# Mutating a minibinder against a bacterio-opsin activator HTH domain protein

The target, a bacterio-opsin activator HTH domain protein from Halobacteria (possibly a single domain of it): MRYLEVTLQRPPAEQHPMHRFIVEHEGYTASRLLYGHQYGDEYAMLFYIDGPRLPYEPALEDAPTVLDYELAPCRDDSFYLYVRESLTGADRTFVDAVEQPGLIIIPPVEFRADGTIRLAAVGPDEAIQTAVDDVADTARVDVRSVGEYCAGRIDARVDLTRRQFEAVSAAVDCGYYRATRNGSLEDVAERLDCSSGTAGELLRRAERTVMAGVVDGGPF

The starting minibinder, 64 residues long: MRRFGSGSSSREARELRRSALRNFVSFHRVAERIAETGDPSPAALDRLAYYYNQFFMDAHRALS

The target site combines strand residues such as Leu34 and Tyr48, loops carrying Ile104 and Ile154, and helices bearing Phe165, Val210 and Val214. The starting binder, our first baseline, has two helices and no reliably predicted position on the target. All structures and outcomes here come from computation, not from experiment.

## Design 1: Phe24Tyr

This mutation adds a hydroxyl to Phe24 in the binder's first helix, whose starting contacts are unknown. Predicted binding is about the same, and the baseline stays. Tyr24 lies against the target's Val158, Leu160, Phe165 and Val210, but these contacts bring no clear advantage.

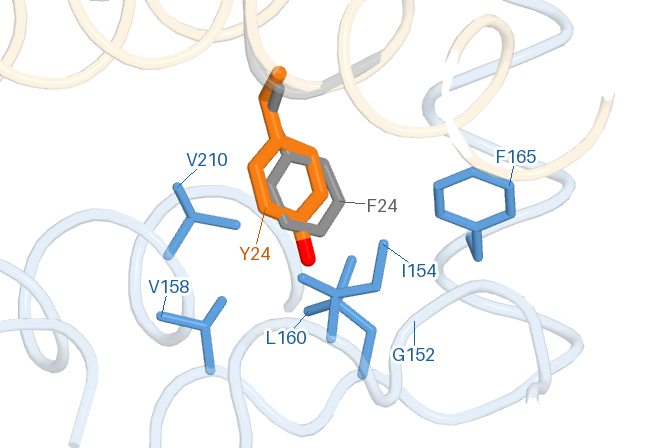
Phe24Tyr, with the old side chain gray, the new one orange, and target residues including Leu160 and Phe165 blue. Dashes in these pictures mark polar contacts in a single prediction; the text counts only contacts that most of the models share.

## Design 2: His28Glu, Ala35Ile and Phe56His

The binder's first helix gains an acid and a branched side chain, while its second trades phenylalanine for histidine. The calculation disfavors the combination. Neither version settles convincingly on the target, so contacts cannot explain why.

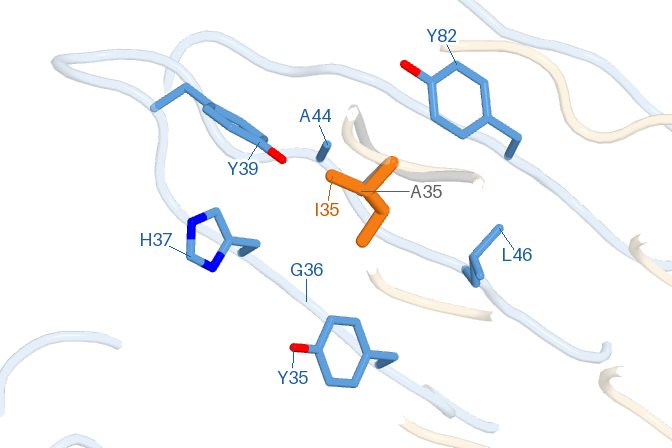
Ala35Ile near target Tyr35 and Leu46, with the old binder overlaid on the new pose.

## Design 3: Leu21Gln

Leu21, a first-helix residue with no established partners, becomes polar glutamine. This design is predicted to bind worse. Losing hydrophobic surface may matter, though there is no dependable interface to check.

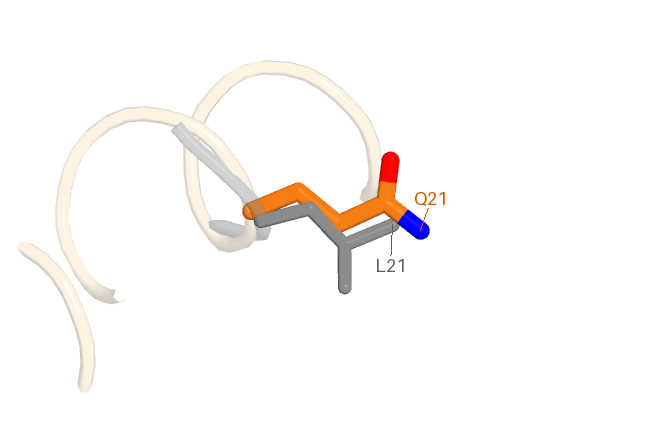
Leu21Gln, with the old binder overlaid on the new pose and no target residue close enough to draw.

## Design 4: Phe4Asn

In the binder's opening loop, Phe4 gives way to small, polar asparagine. The result is a poorer predicted binder. Its placement is uncertain before and after, leaving the cause open.

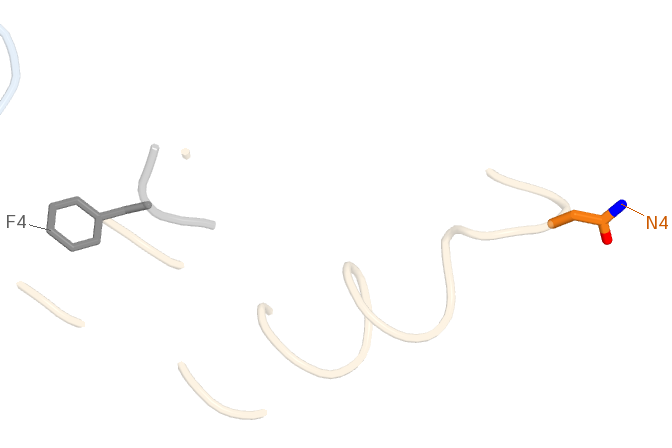
Phe4Asn, with the old binder superimposed on the new pose and no target residue nearby.

## Design 5: Glu32Met, Ala35Ile and Phe56His

The binder's first helix becomes more hydrophobic at positions 32 and 35, and its second more polar at 56. Predicted binding worsens, with no trustworthy contacts to implicate any one mutation.

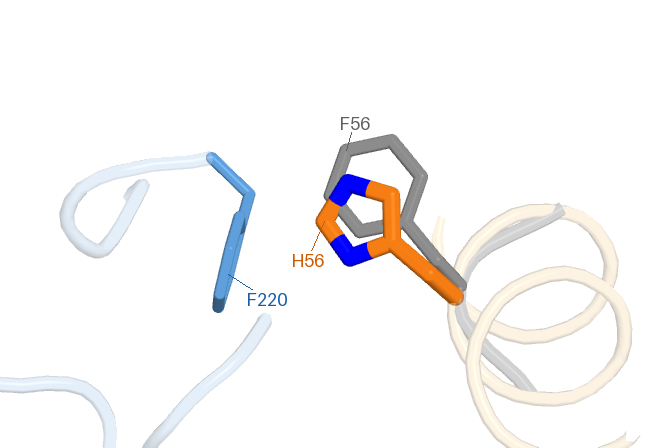
Phe56His near target Phe220, with the old binder overlaid on the new pose.

## Design 6: Phe4Leu, Phe27Ile and Leu48Gln

Aliphatic side chains replace rings in the binder's opening loop and first helix, and a second-helix leucine turns polar. The calculation sees little difference. Docking remains unresolved, and the starting sequence is still the baseline.

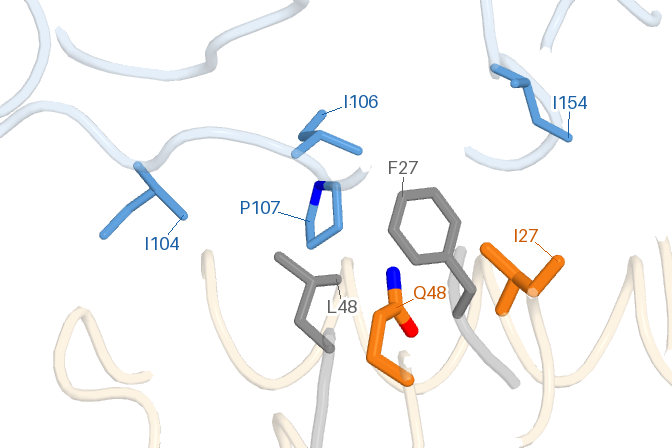
Phe27Ile and Leu48Gln with target Ile104, Ile106, Pro107 and Ile154.

## Design 7: Phe55Tyr

Phe55, in the binder's second helix and without known contacts, gains a hydroxyl. This design is predicted to bind better and becomes the baseline.

The binder now has a defined position. Tyr55 nestles against the target's Ile154, Val210 and Val214 and forms a hydrogen bond to the Val210 backbone. That bond may help settle this sequence, although the ring supplies the packing.

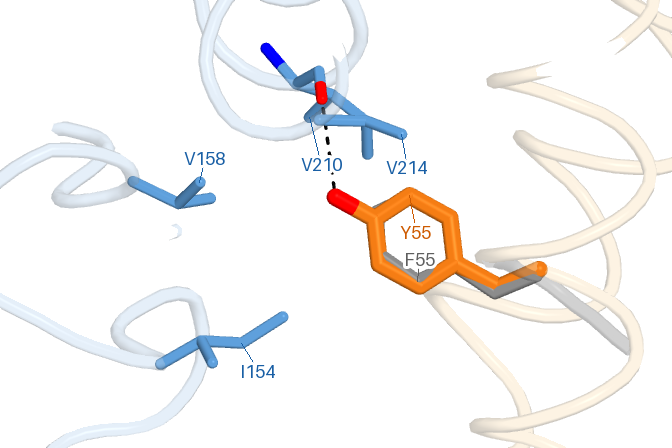
Phe55Tyr among target Ile154, Val158, Val210 and Val214.

## Design 8: Phe56His

In the new baseline, neighboring Phe56 touches the target's Arg32, Tyr48 and Val214. Changing it to histidine is strongly disfavored by the calculation, and the binder's position becomes uncertain again. A smaller, more polar ring probably covers this partly hydrophobic surface poorly.

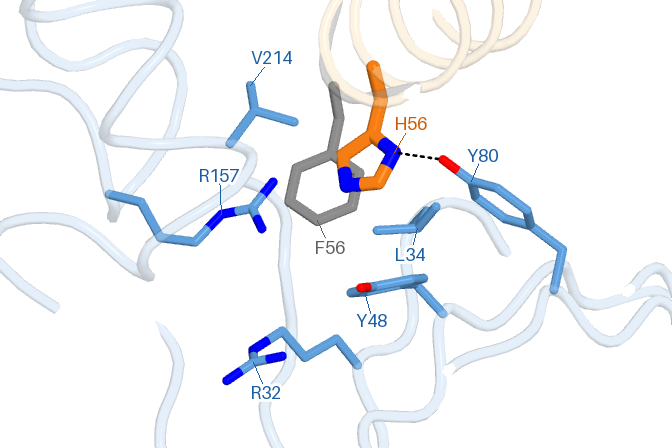
Phe56His with target residues including Arg32, Leu34, Tyr48 and Val214.

## Design 9: Phe24Tyr, Ala35Ile and Phe56His

Binder Phe24 sits among the target's Gly152, Ile154, Val158, Leu160, Phe165 and Val210. Ala35 meets target Met1, and Phe56 has the partners just described. Mutating all three gives a far poorer predicted binder with no dependable placement. Phe56His could account for that alone, so the other effects are hidden.

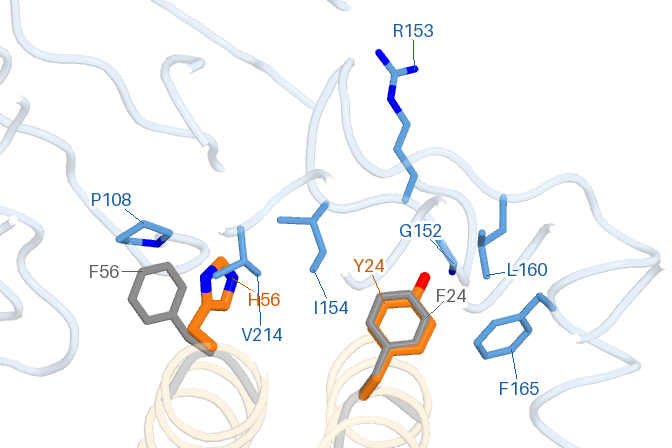
Phe24Tyr and Phe56His overlaid on the baseline pose, near target Ile154, Phe165 and Val214.

## Design 10: Asp46Leu, Asn53Met and Met57Val

These second-helix positions face the target's strands: Asp46 hydrogen-bonds to target Tyr35, Asn53 touches Leu34, and Met57 touches Tyr80. The design is predicted to bind much worse, and its interface is unresolved. A lost hydrogen bond, altered packing or valine's low helix propensity could each contribute.

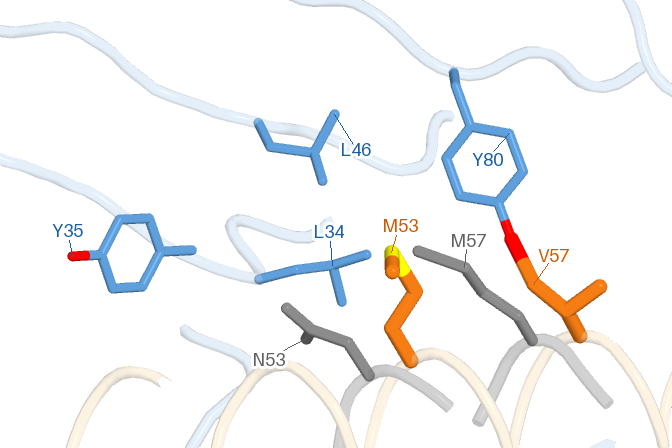
Asn53Met and Met57Val with target Leu34, Tyr35, Leu46 and Tyr80.

## Design 11: Asp46Arg

This mutation reverses the charge of binder Asp46, the partner of target Tyr35. Predicted binding is essentially unchanged, and the baseline keeps aspartate. Arg46 makes no consistent target contact, suggesting that the hydrogen bond is dispensable and that its loss alone does not explain design 10.

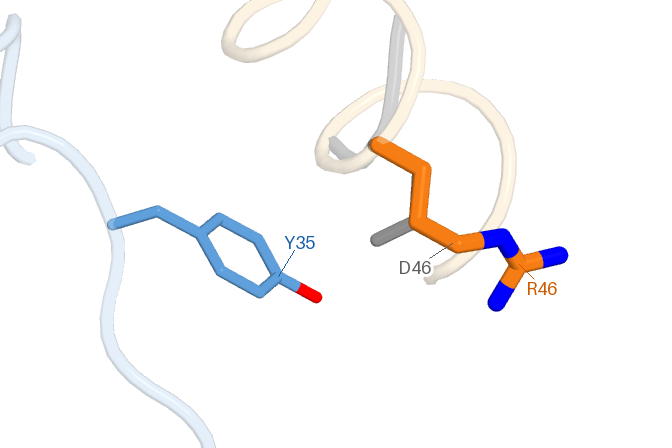
Asp46Arg beside target Tyr35.

## Design 12: Phe24Ala

Binder Phe24, surrounded by target residues such as Ile154, Leu160 and Phe165, is trimmed to a methyl group. The calculation heavily disfavors this and no longer places the binder reliably. Alanine presumably leaves the hydrophobic pocket unfilled.

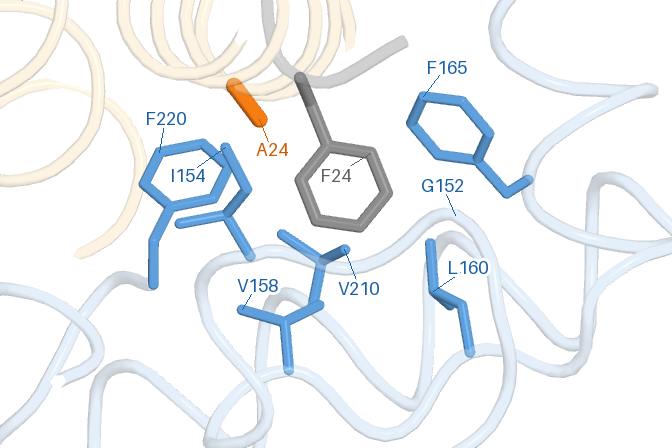
Phe24Ala among target residues including Ile154, Val158, Leu160 and Phe165.

## Design 13: Pro40Asp

Pro40, in the loop joining the binder's helices, rests on target Ile104. Aspartate here makes a much poorer predicted binder, without a settled position. A charge beside isoleucine may be costly, and losing proline's rigidity may also loosen the turn.

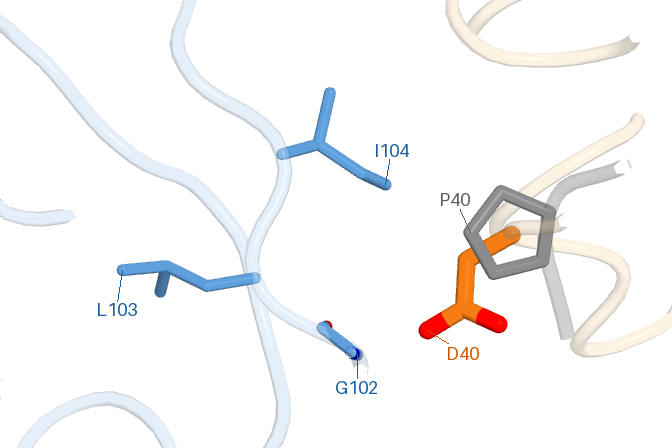
Pro40Asp overlaid on the baseline pose, beside target Gly102, Leu103 and Ile104.

## Design 14: Leu21Lys, Phe27Leu and Leu63Asp

Binder Leu21 contacts the target's Tyr177, Glu207 and Val210, while Phe27 covers target Ile106 and Pro107, and Leu63 meets target Met211. Together the mutations are predicted to make binding far worse, leaving no clear interface. Putting charges at two packing positions is a plausible cause, but shrinking Phe27 could matter too.

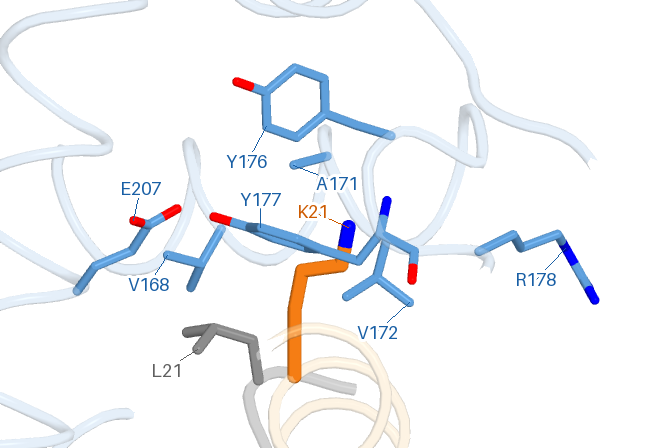
Leu21Lys overlaid on the baseline pose, near target Val172, Tyr177 and Glu207.

## Design 15: Ala31Leu, Leu45Arg and Tyr55Phe

Ala31 in the binder's first helix touches target Tyr149, and Leu45 in the second touches target Ile104. Tyr55, hydrogen-bonded to target Val210, returns to phenylalanine. The calculation strongly favors this design, and all three mutations enter the baseline.

Leu31 offers Tyr149 a larger hydrophobic side chain. Arg45 still lies against Ile104 and adds a hydrogen bond to the backbone of target Leu103, a role suited to arginine's long stem and polar tip. Phe55 keeps the packing that tyrosine had, so the hydroxyl appears unnecessary here.

Elsewhere, binder Leu48 gains contact with Ile104, while binder Ile34, Tyr52 and Ala59 lose touch with target Ile104, Pro108 and Val214, respectively. A better grip on the target's loops may explain the gain, but no single mutation can take the credit.

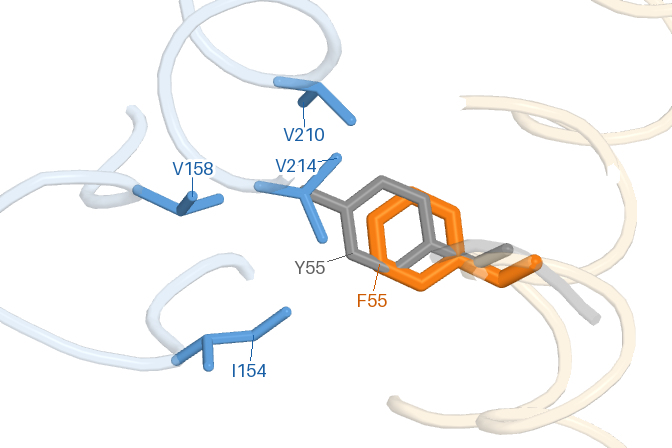
Tyr55Phe among target Ile154, Val158, Val210 and Val214.

## Design 16: Phe56His

Binder Phe56 now lies against the target's Leu34, Tyr48 and Val214. With histidine in its place, the design is predicted to bind far worse and loses its defined position. As in design 8, this patch seems to need the more hydrophobic ring.

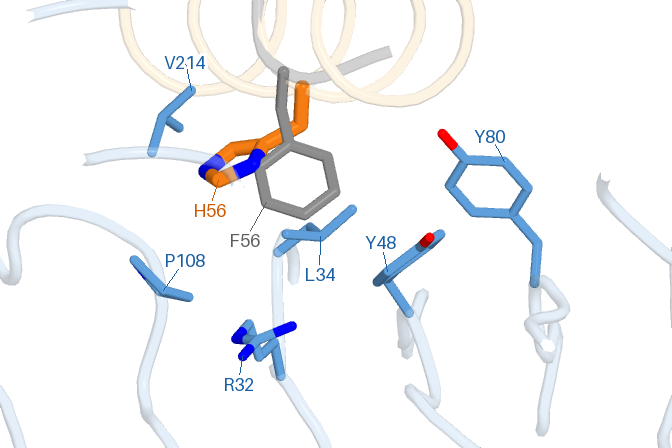
Phe56His overlaid on the baseline pose, near target Leu34, Tyr48 and Val214.

## Design 17: Phe24Tyr, His28Glu and Asp46Arg

Binder Phe24 occupies its hydrophobic pocket, and Asp46 only grazes target Tyr35. Binder His28 hydrogen-bonds to the target's Tyr149 and Gly152 backbone, and also leans on Ala151, Arg153 and Phe165.

The triple mutant is a far poorer predicted binder that cannot be placed with confidence. Phe24Tyr and Asp46Arg are each roughly neutral on earlier baselines, so suspicion falls on losing the histidine's ring and hydrogen bonds. However, His28Glu is never tried alone.

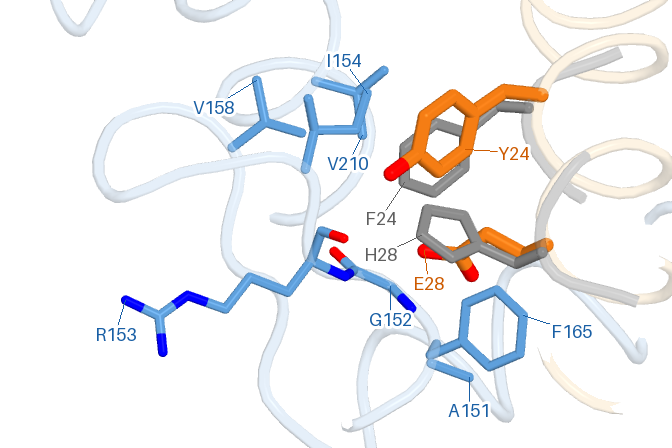
Phe24Tyr and His28Glu overlaid on the baseline pose, near target Gly152, Arg153 and Phe165.

## The best design and what this target wants

Design 15 is the best overall: MRRFGSGSSSREARELRRSALRNFVSFHRVLERIAETGDPSPAARDRLAYYYNQFFMDAHRALS

It is predicted to bind far better than the start, with a confidently modelled interface. Because position 55 is phenylalanine again, Ala31Leu and Leu45Arg are the only net changes.

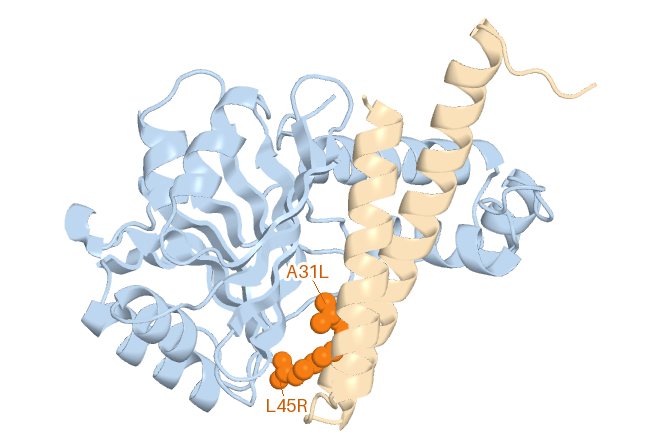
The final complex, with the target pale blue, the binder pale orange, and the Ala31Leu and Leu45Arg side chains as orange spheres.

The predictions favor a hydrophobic core built from both binder helices. Position 24 suits a large ring in the pocket around target Ile154 and Phe165, and position 56 suits phenylalanine against target Tyr48 and Val214. At 55, either phenylalanine or tyrosine can cover target Val210 and Val214.

Around that core, they favor binder Pro40 beside target Ile104, and Leu31 and Arg45 as a pair against the target's loops. Keeping the binder's hydrogen-bonding His28 and nonpolar Leu21 also looks useful. Support for His28, as for Phe27, Asn53, Met57 and Leu63, comes only from modelled contacts and combined mutations. Position 46 tolerates either charge in the one isolated comparison.

The changes that the predictions most clearly advise against are shrinking Phe24 to alanine, putting histidine at 56, and replacing Pro40 with aspartate.